# Designing a minibinder against a GntR family regulator

The target is a GntR family transcriptional regulator from Eubacteriales, possibly a single domain of it.

Target sequence: MFSIDFRNPKPIYEQLSDSIEKLAIKGILKPDEQLPSVRQLAMELSINPNTIQRAYTALESKGITYSVKGRGSFICPNCKDAINNRLENIKNEIQKLVYEARDIGATDDLISSWIK

Starting minibinder: SKKLKKLFLELLEILKNGEKDPDEEKFEEIKKKIYEELAKEKENGKLSLSKLIAYFILLNFGVDIFEFKKKNPNDIEKYKKLIKIFEKALKKIQ

Modelled complex:
Amino acid sequence: MFSIDFRNPKPIYEQLSDSIEKLAIKGILKPDEQLPSVRQLAMELSINPNTIQRAYTALESKGITYSVKGRGSFICPNCKDAINNRLENIKNEIQKLVYEARDIGATDDLISSWIK
Amino acid sequence: SKKLKKLFLELLEILKNGEKDPDEEKFEEIKKKIYEELAKEKENGKLSLSKLIAYFILLNFGVDIFEFKKKNPNDIEKYKKLIKIFEKALKKIQ
Repeated sequence: MFSIDFRNPKPIYEQLSDSIEKLAIKGILKPDEQLPSVRQLAMELSINPNTIQRAYTALESKGITYSVKGRGSFICPNCKDAINNRLENIKNEIQKLVYEARDIGATDDLISSWIK
Repeated sequence: SKKLKKLFLELLEILKNGEKDPDEEKFEEIKKKIYEELAKEKENGKLSLSKLIAYFILLNFGVDIFEFKKKNPNDIEKYKKLIKIFEKALKKIQ
């Protein structure tokens, strides 16, 4: 019986969604390609189907996949756009944190030292 | 698939040898080879999507084990347990 319930710091559904996302980013999973059914993947990984469904829901909320009722889940044609939108949001949050740090006295040199 | 199994066995050996001194260059090299082989076997139809995802999750688990060792160099017993879980998972995908 294959199990991916490793003593990994991330929840299993997040490991699964992150793995599928990386395959899409790398182009190994192509635009509009259909993911395995929840049942198929649950059998192959020996994971509760609800965990697979949670991973697929997370992928859809991130804009990596879309679902078609009665047909399953598919790789979004514009995954790169969804990733770029998330990077833009991350940039904005970093800028907010930098502003807050400056507001309480951090110098630009100190802030720059936090980034490798 | 036999080539994938061989590559994952090489990854396993790199992890085992990393108990004393993790070899980041060998780890990055084998990771790249596995990515390339996964893409090739998927493209030529030799690998189902379920198998592709399973192998890729195992690869990412291998990455997590390598990173665990770097962050927790003195927790040898947990490292060994993680490697054993990796090995069992690899046998099961076959």

Every structure and outcome here comes from computer prediction, not from an assay.

## Binder helix 3 and its neighbors

The first candidate, I53→M/N60→Q/A89→Q/K92→Q, underperforms the starting design in silico. On binder helix 3, M53 keeps isoleucine's contacts with target I20, P36 and L41, but the longer Q60 loses the hydrogen bond to target S19, a plausible cost. On helix 4, Q89 moves from target F2 to I4, and Q92 only grazes target M1. The start remains the running best, which changes only when a candidate outperforms it.

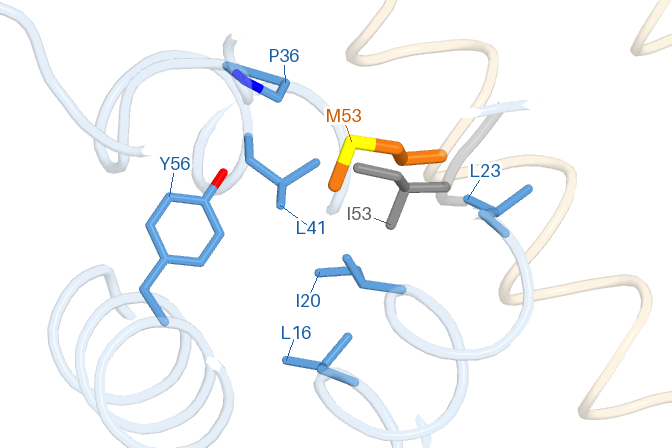
I53→M near target I20, P36 and L41, with the old side chain gray, the new one orange and target residues blue. Dashes in these pictures mark polar contacts in a single prediction; a bond that most other predictions lack is treated as absent in the text.

D64→Y/K88→R underperforms by a wide margin in silico. The binder's D64, on helix 3, only brushes target N8, whereas Y64 rests against target P9. Position 88, on helix 4, has no steady partner either way. These contacts do not explain the drop.

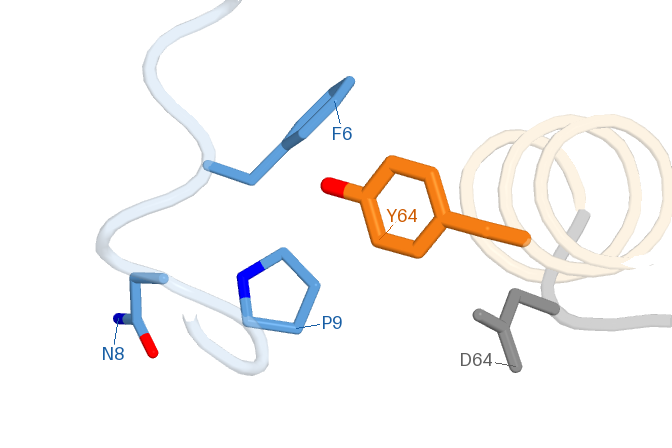
D64→Y beside target F6, N8 and P9.

With E43→N/I53→E, the design falls far short in silico, and no reliable pose emerges. The binder's E43, on helix 2, hardly reaches target K30, but I53 sits among the nonpolar target residues I20, P36 and L41. Burying a carboxylate there would strip it of water, the likelier problem.

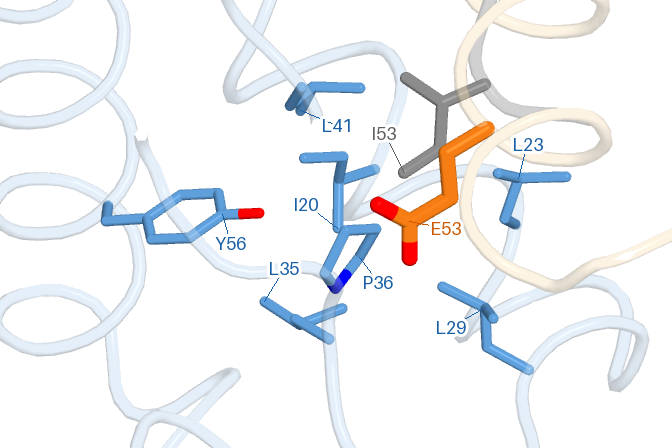
I53→E among target I20, L23, P36 and L41.

K42→V/F61→I also underperforms heavily in silico. On helix 2, the binder's K42 lies against target I28, hydrogen-bonds to its backbone and forms a salt bridge with target E33. Valine, short and uncharged, only skims I28. On helix 3, I61 loses the ring's contact with target F6. Either loss could matter.

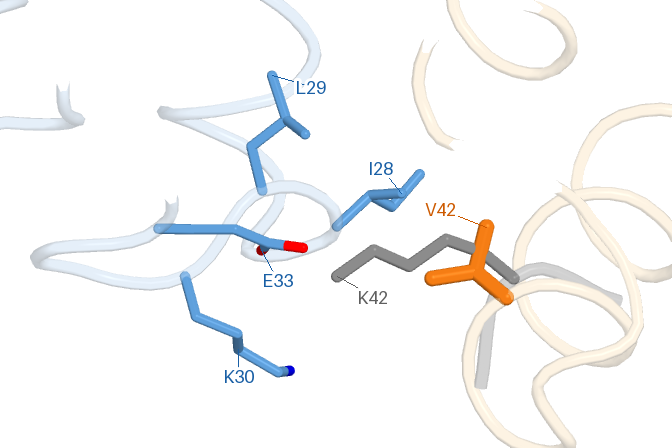
K42→V beside target I28 and E33.

The candidate S50→K/I57→F, both on helix 3, holds level in silico and is not kept. K50 adds target P36 to the existing contact with E44. F57 retains target L16 and L45 and exchanges I4 for Q15 and I47, so this nonpolar site seems to have room for a ring.

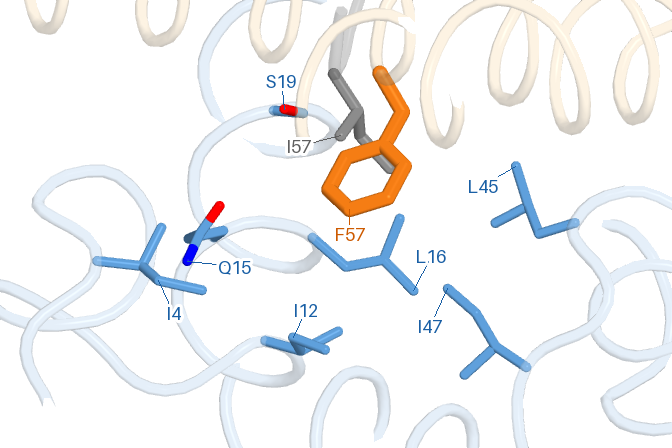
I57→F among target Q15, L16, L45 and I47.

F56→Y/I57→F/N60→D/K92→S outperforms the running best in silico, and all four substitutions carry forward. In a shifted pose, Y56 keeps target L23 and trades S19 and K22 for I28, while F57 spreads across target Q15, L16, S19, L45 and I47. D60 preserves the hydrogen bond to target S19, and its negative charge adds a salt bridge to K22. The small S92 leaves target M1 to hydrogen-bond with the backbone of M43, E44 and S46. Binder helix 2 gives up some contacts with target K26 and I28. No single substitution can be credited.

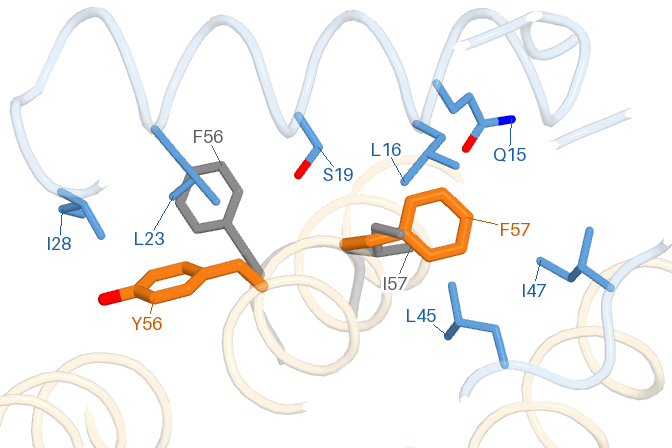
I57→F and F56→Y with target L16, S19, L23, I28 and L45.

## The central nonpolar patch and the binder's C-terminus

In silico, I53→K/D60→E/K88→S/I93→M drops far below the new running best and yields no dependable pose. Before the change, the binder's D60 engages target S19 and K22, K88 touches target S46, and the terminal I93 contacts target E44. I53 nestles among target I20, L29, P36 and L41. Like glutamate earlier, lysine brings a charge to that patch, suggesting that neither sign suits it.

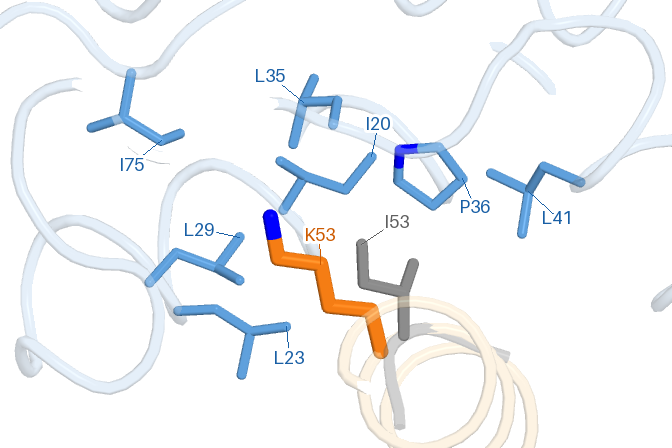
I53→K, laid onto the earlier design's pose, near target I20, L29, P36 and L41.

I53→M/A54→F/F61→L/S92→W underperforms severely in silico. The pose moves, and M53 retains only target I20. The binder's F54 loses alanine's contact with target L45, L61 loses target I12 and Q15, and W92 makes none of serine's hydrogen bonds. Large rings replacing two small residues may keep the surfaces from seating together.

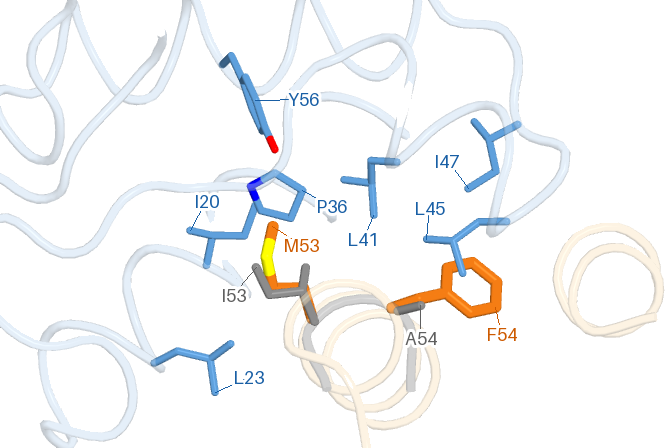
I53→M and A54→F with target I20, P36, L41 and L45.

F57→M/S92→T leaves the design about even in silico and is set aside. Flexible M57 keeps target Q15, L16 and L45, swapping S19 and I47 for F2. T92 touches target M1 instead of bonding to the backbone around E44. As the pose shifts, binder helix 2 regains contacts with target K26 and I28, which may offset the losses.

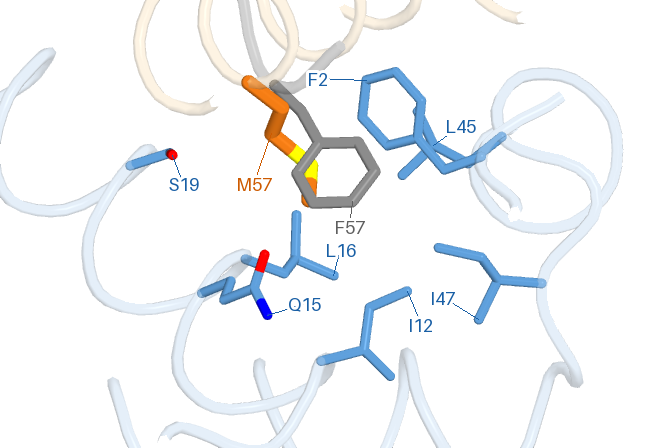
F57→M among target F2, Q15, L16 and L45.

Next, K51→Q/A54→G/K71→N/I93→V underperforms in silico. On helix 3, neutral Q51 cannot keep the salt bridge to target E44, and G54 lacks the methyl group that meets target L45. N71 loses target F6, and V93 loses E44. Binder helix 2 recovers contacts, but apparently too few to compensate.

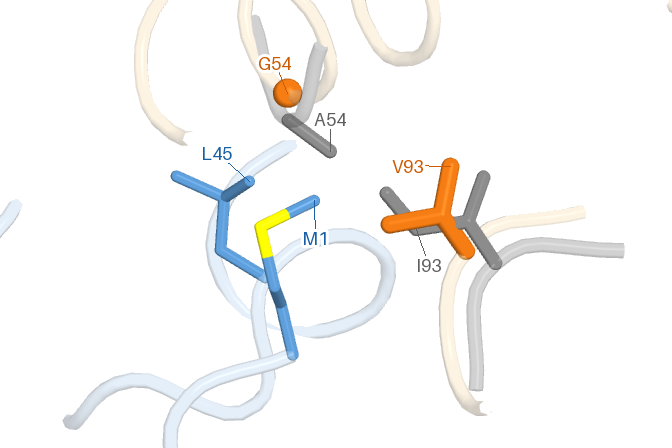
I93→V and A54→G near target M1 and L45, with the old binder laid onto the new pose.

## The flanks of the interface

For K42→Y/D60→T, the result is a steep decline in silico. Y42 extends from target I28 to L29 and E33, hydrogen-bonding to the last. T60 still bonds to target S19 but has no charge to pair with K22. The pose also shifts, taking the binder's I53 off target L29 and its Y56 off target I28. Gains on the flank may come at the center's expense.

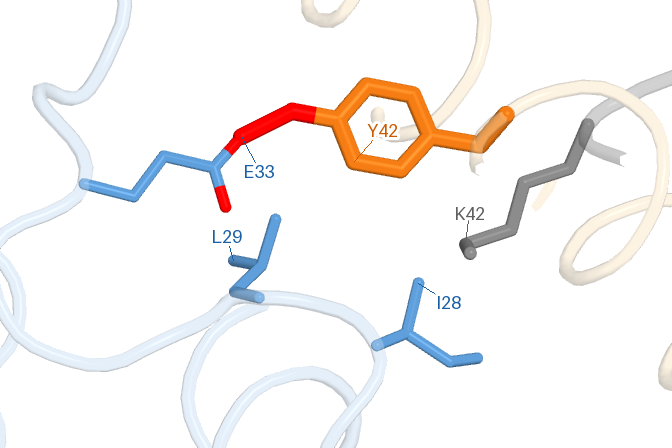
K42→Y beside target I28, L29 and E33.

D64→Y/A89→I outperforms in silico, and this pair joins the running best. Where aspartate only grazes the target, Y64 lies along target P9, K10 and Q15 and hydrogen-bonds to the K10 backbone. I89 keeps the contact with target L45 using a larger nonpolar side chain. Target R7 exchanges binder F68 and N72 for binder K78. In the earlier candidate with D64→Y, the ring reaches only P9, so its value may depend on the pose or the accompanying substitutions.

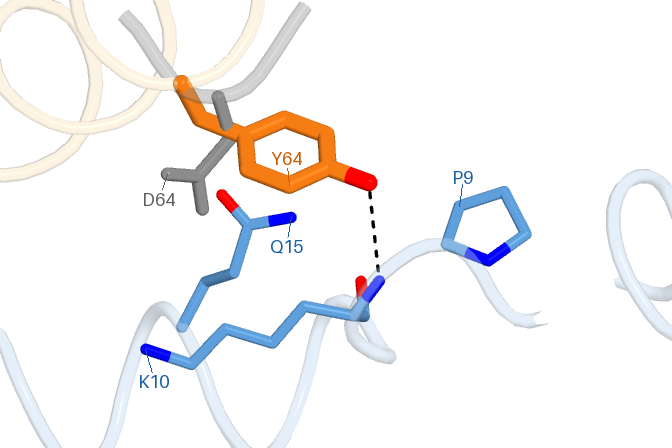
D64→Y alongside target P9, K10 and Q15.

K78→Q/Y79→H, on helix 4, makes little difference in silico and is not adopted. Position 78 switches from target R7 to P9, while position 79 has no lasting contact before or after. This edge appears tolerant.

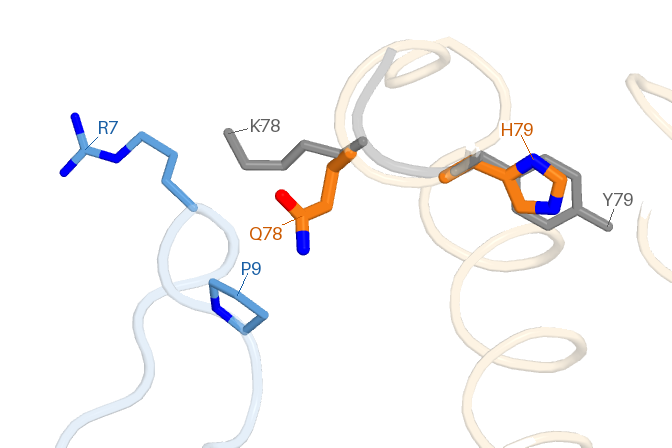
K78→Q and Y79→H near target R7 and P9.

## Polar and aromatic contacts along helix 3

The combination K51→E/D60→N/Y64→F/I93→E underperforms sharply in silico. E51 replaces a salt bridge with a like charge beside target E44, probably repelling it, and the binder's S50 loses its hydrogen bond there too. F64 keeps target P9 and Q15 but, lacking the hydroxyl, no longer bonds to K10. N60 preserves the hydrogen bond to target S19, and E93 loses a faint contact with E44.

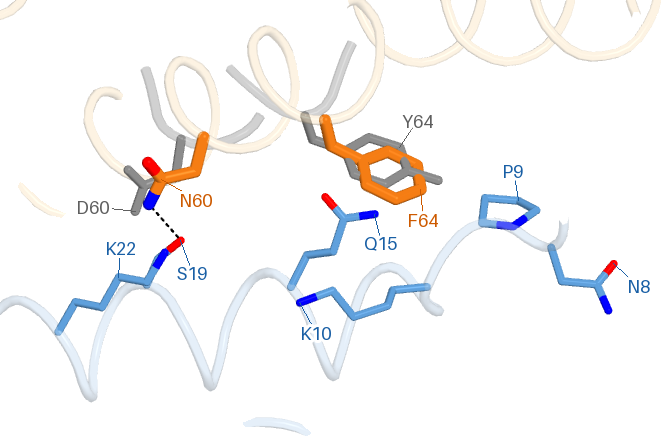
Y64→F and D60→N with target P9, K10, Q15, S19 and K22.

A54→M/Y56→H/I85→E/I93→L underperforms in silico. M54 adds target E44 to its contact with L45, yet the binder's S92 loses its bonds to the target's M43 and E44 backbone, perhaps through crowding. The smaller, more polar H56 keeps target L23 but lets go of I28. Positions 85 and 93 make little contact in either design.

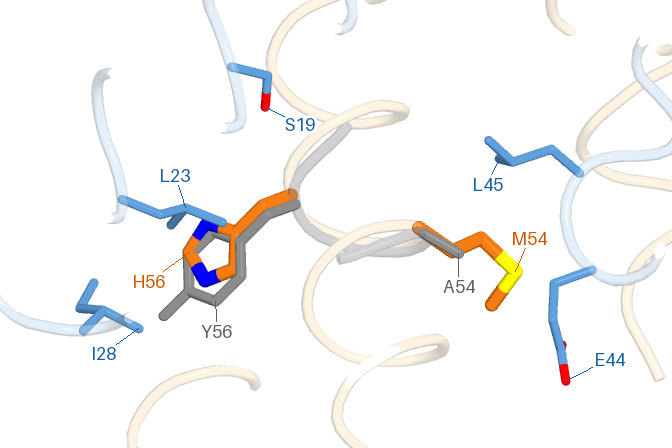
Y56→H and A54→M with target L23, I28, E44 and L45.

F57→M/F68→L lands far behind the running best in silico. Of the ring's target partners Q15, L16, S19 and L45, M57 holds only L16. L68 loses a slight touch on target P9, and the binder's F61 comes off target I12. Methionine at 57 keeps more contacts in the earlier, level candidate, so its fit seems to depend on its surroundings.

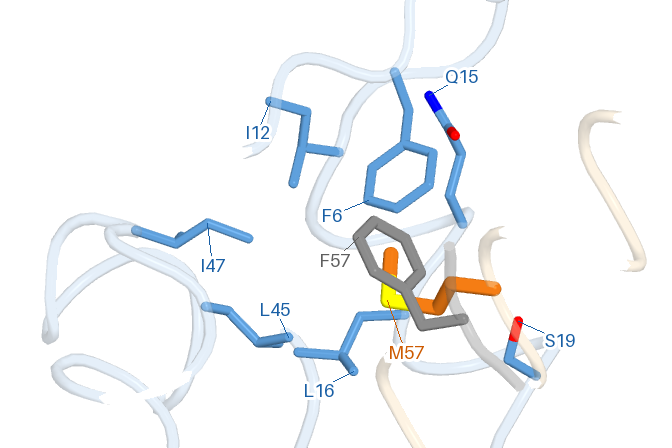
F57→M near target Q15, L16, S19 and L45.

With D60→K/F61→W/D75→E/I85→T, the design underperforms markedly in silico. K60 gives up the hydrogen bond to target S19 and places a positive charge near target K22, a likely source of repulsion. The bulkier W61 loses target I12 and scarcely reaches Q15. E75, in a loop, and T85, on helix 4, shed only faint contacts with target R7 and M1.

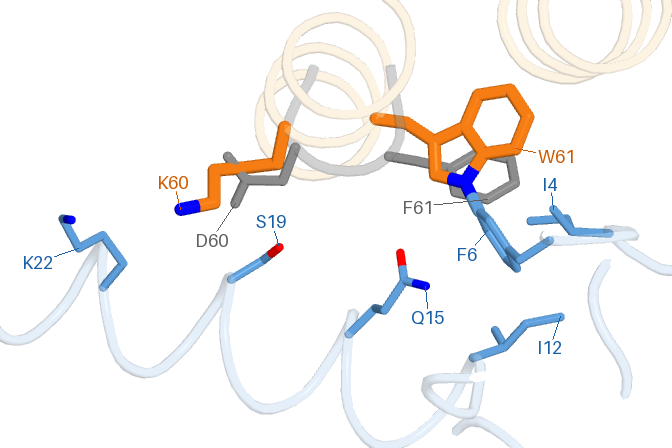
D60→K and F61→W near target I12, Q15, S19 and K22.

## What the target asks of a binder

The overall best design carries F56→Y/I57→F/N60→D/D64→Y/A89→I/K92→S. It far outperforms the start in silico, and its interface is predicted with confidence.

Final sequence: SKKLKKLFLELLEILKNGEKDPDEEKFEEIKKKIYEELAKEKENGKLSLSKLIAYYFLLDFGVYIFEFKKKNPNDIEKYKKLIKIFEKILKSIQ

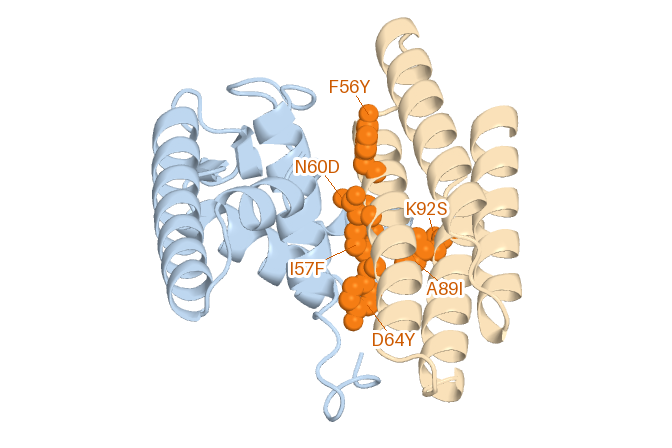
The final complex, with the target pale blue, the binder pale orange and side chains that differ from the start as orange spheres.

The predictions favor an interface carried by binder helix 3, with a nonpolar or aromatic center. The binder's I53 meets target I20, P36 and L41, and its Y56 covers target L23 and I28. Binder F57 spans target Q15, L16, S19 and L45, and F61 reaches target I12 and Q15. A small A54 and a nonpolar I89 both meet target L45, while L49 rests on target E33, L35 and P36.

Around that center, they favor matched polar groups: lysine at binder position 51 and serine at 50 for target E44, aspartate at 60 for target S19 with K22 nearby, and serine at 92 for the target's M43 and E44 backbone. In the final pose, tyrosine at 64 offers both a ring for target P9 and a hydrogen bond to the K10 backbone.

The predictions disfavor a charge at binder position 53, like charges facing target E44 or K22, bulky residues or glycine at 54, and replacement of F61 or K42. Because every candidate combines substitutions, these preferences are inferences, and added contacts alone do not guarantee stronger predicted binding.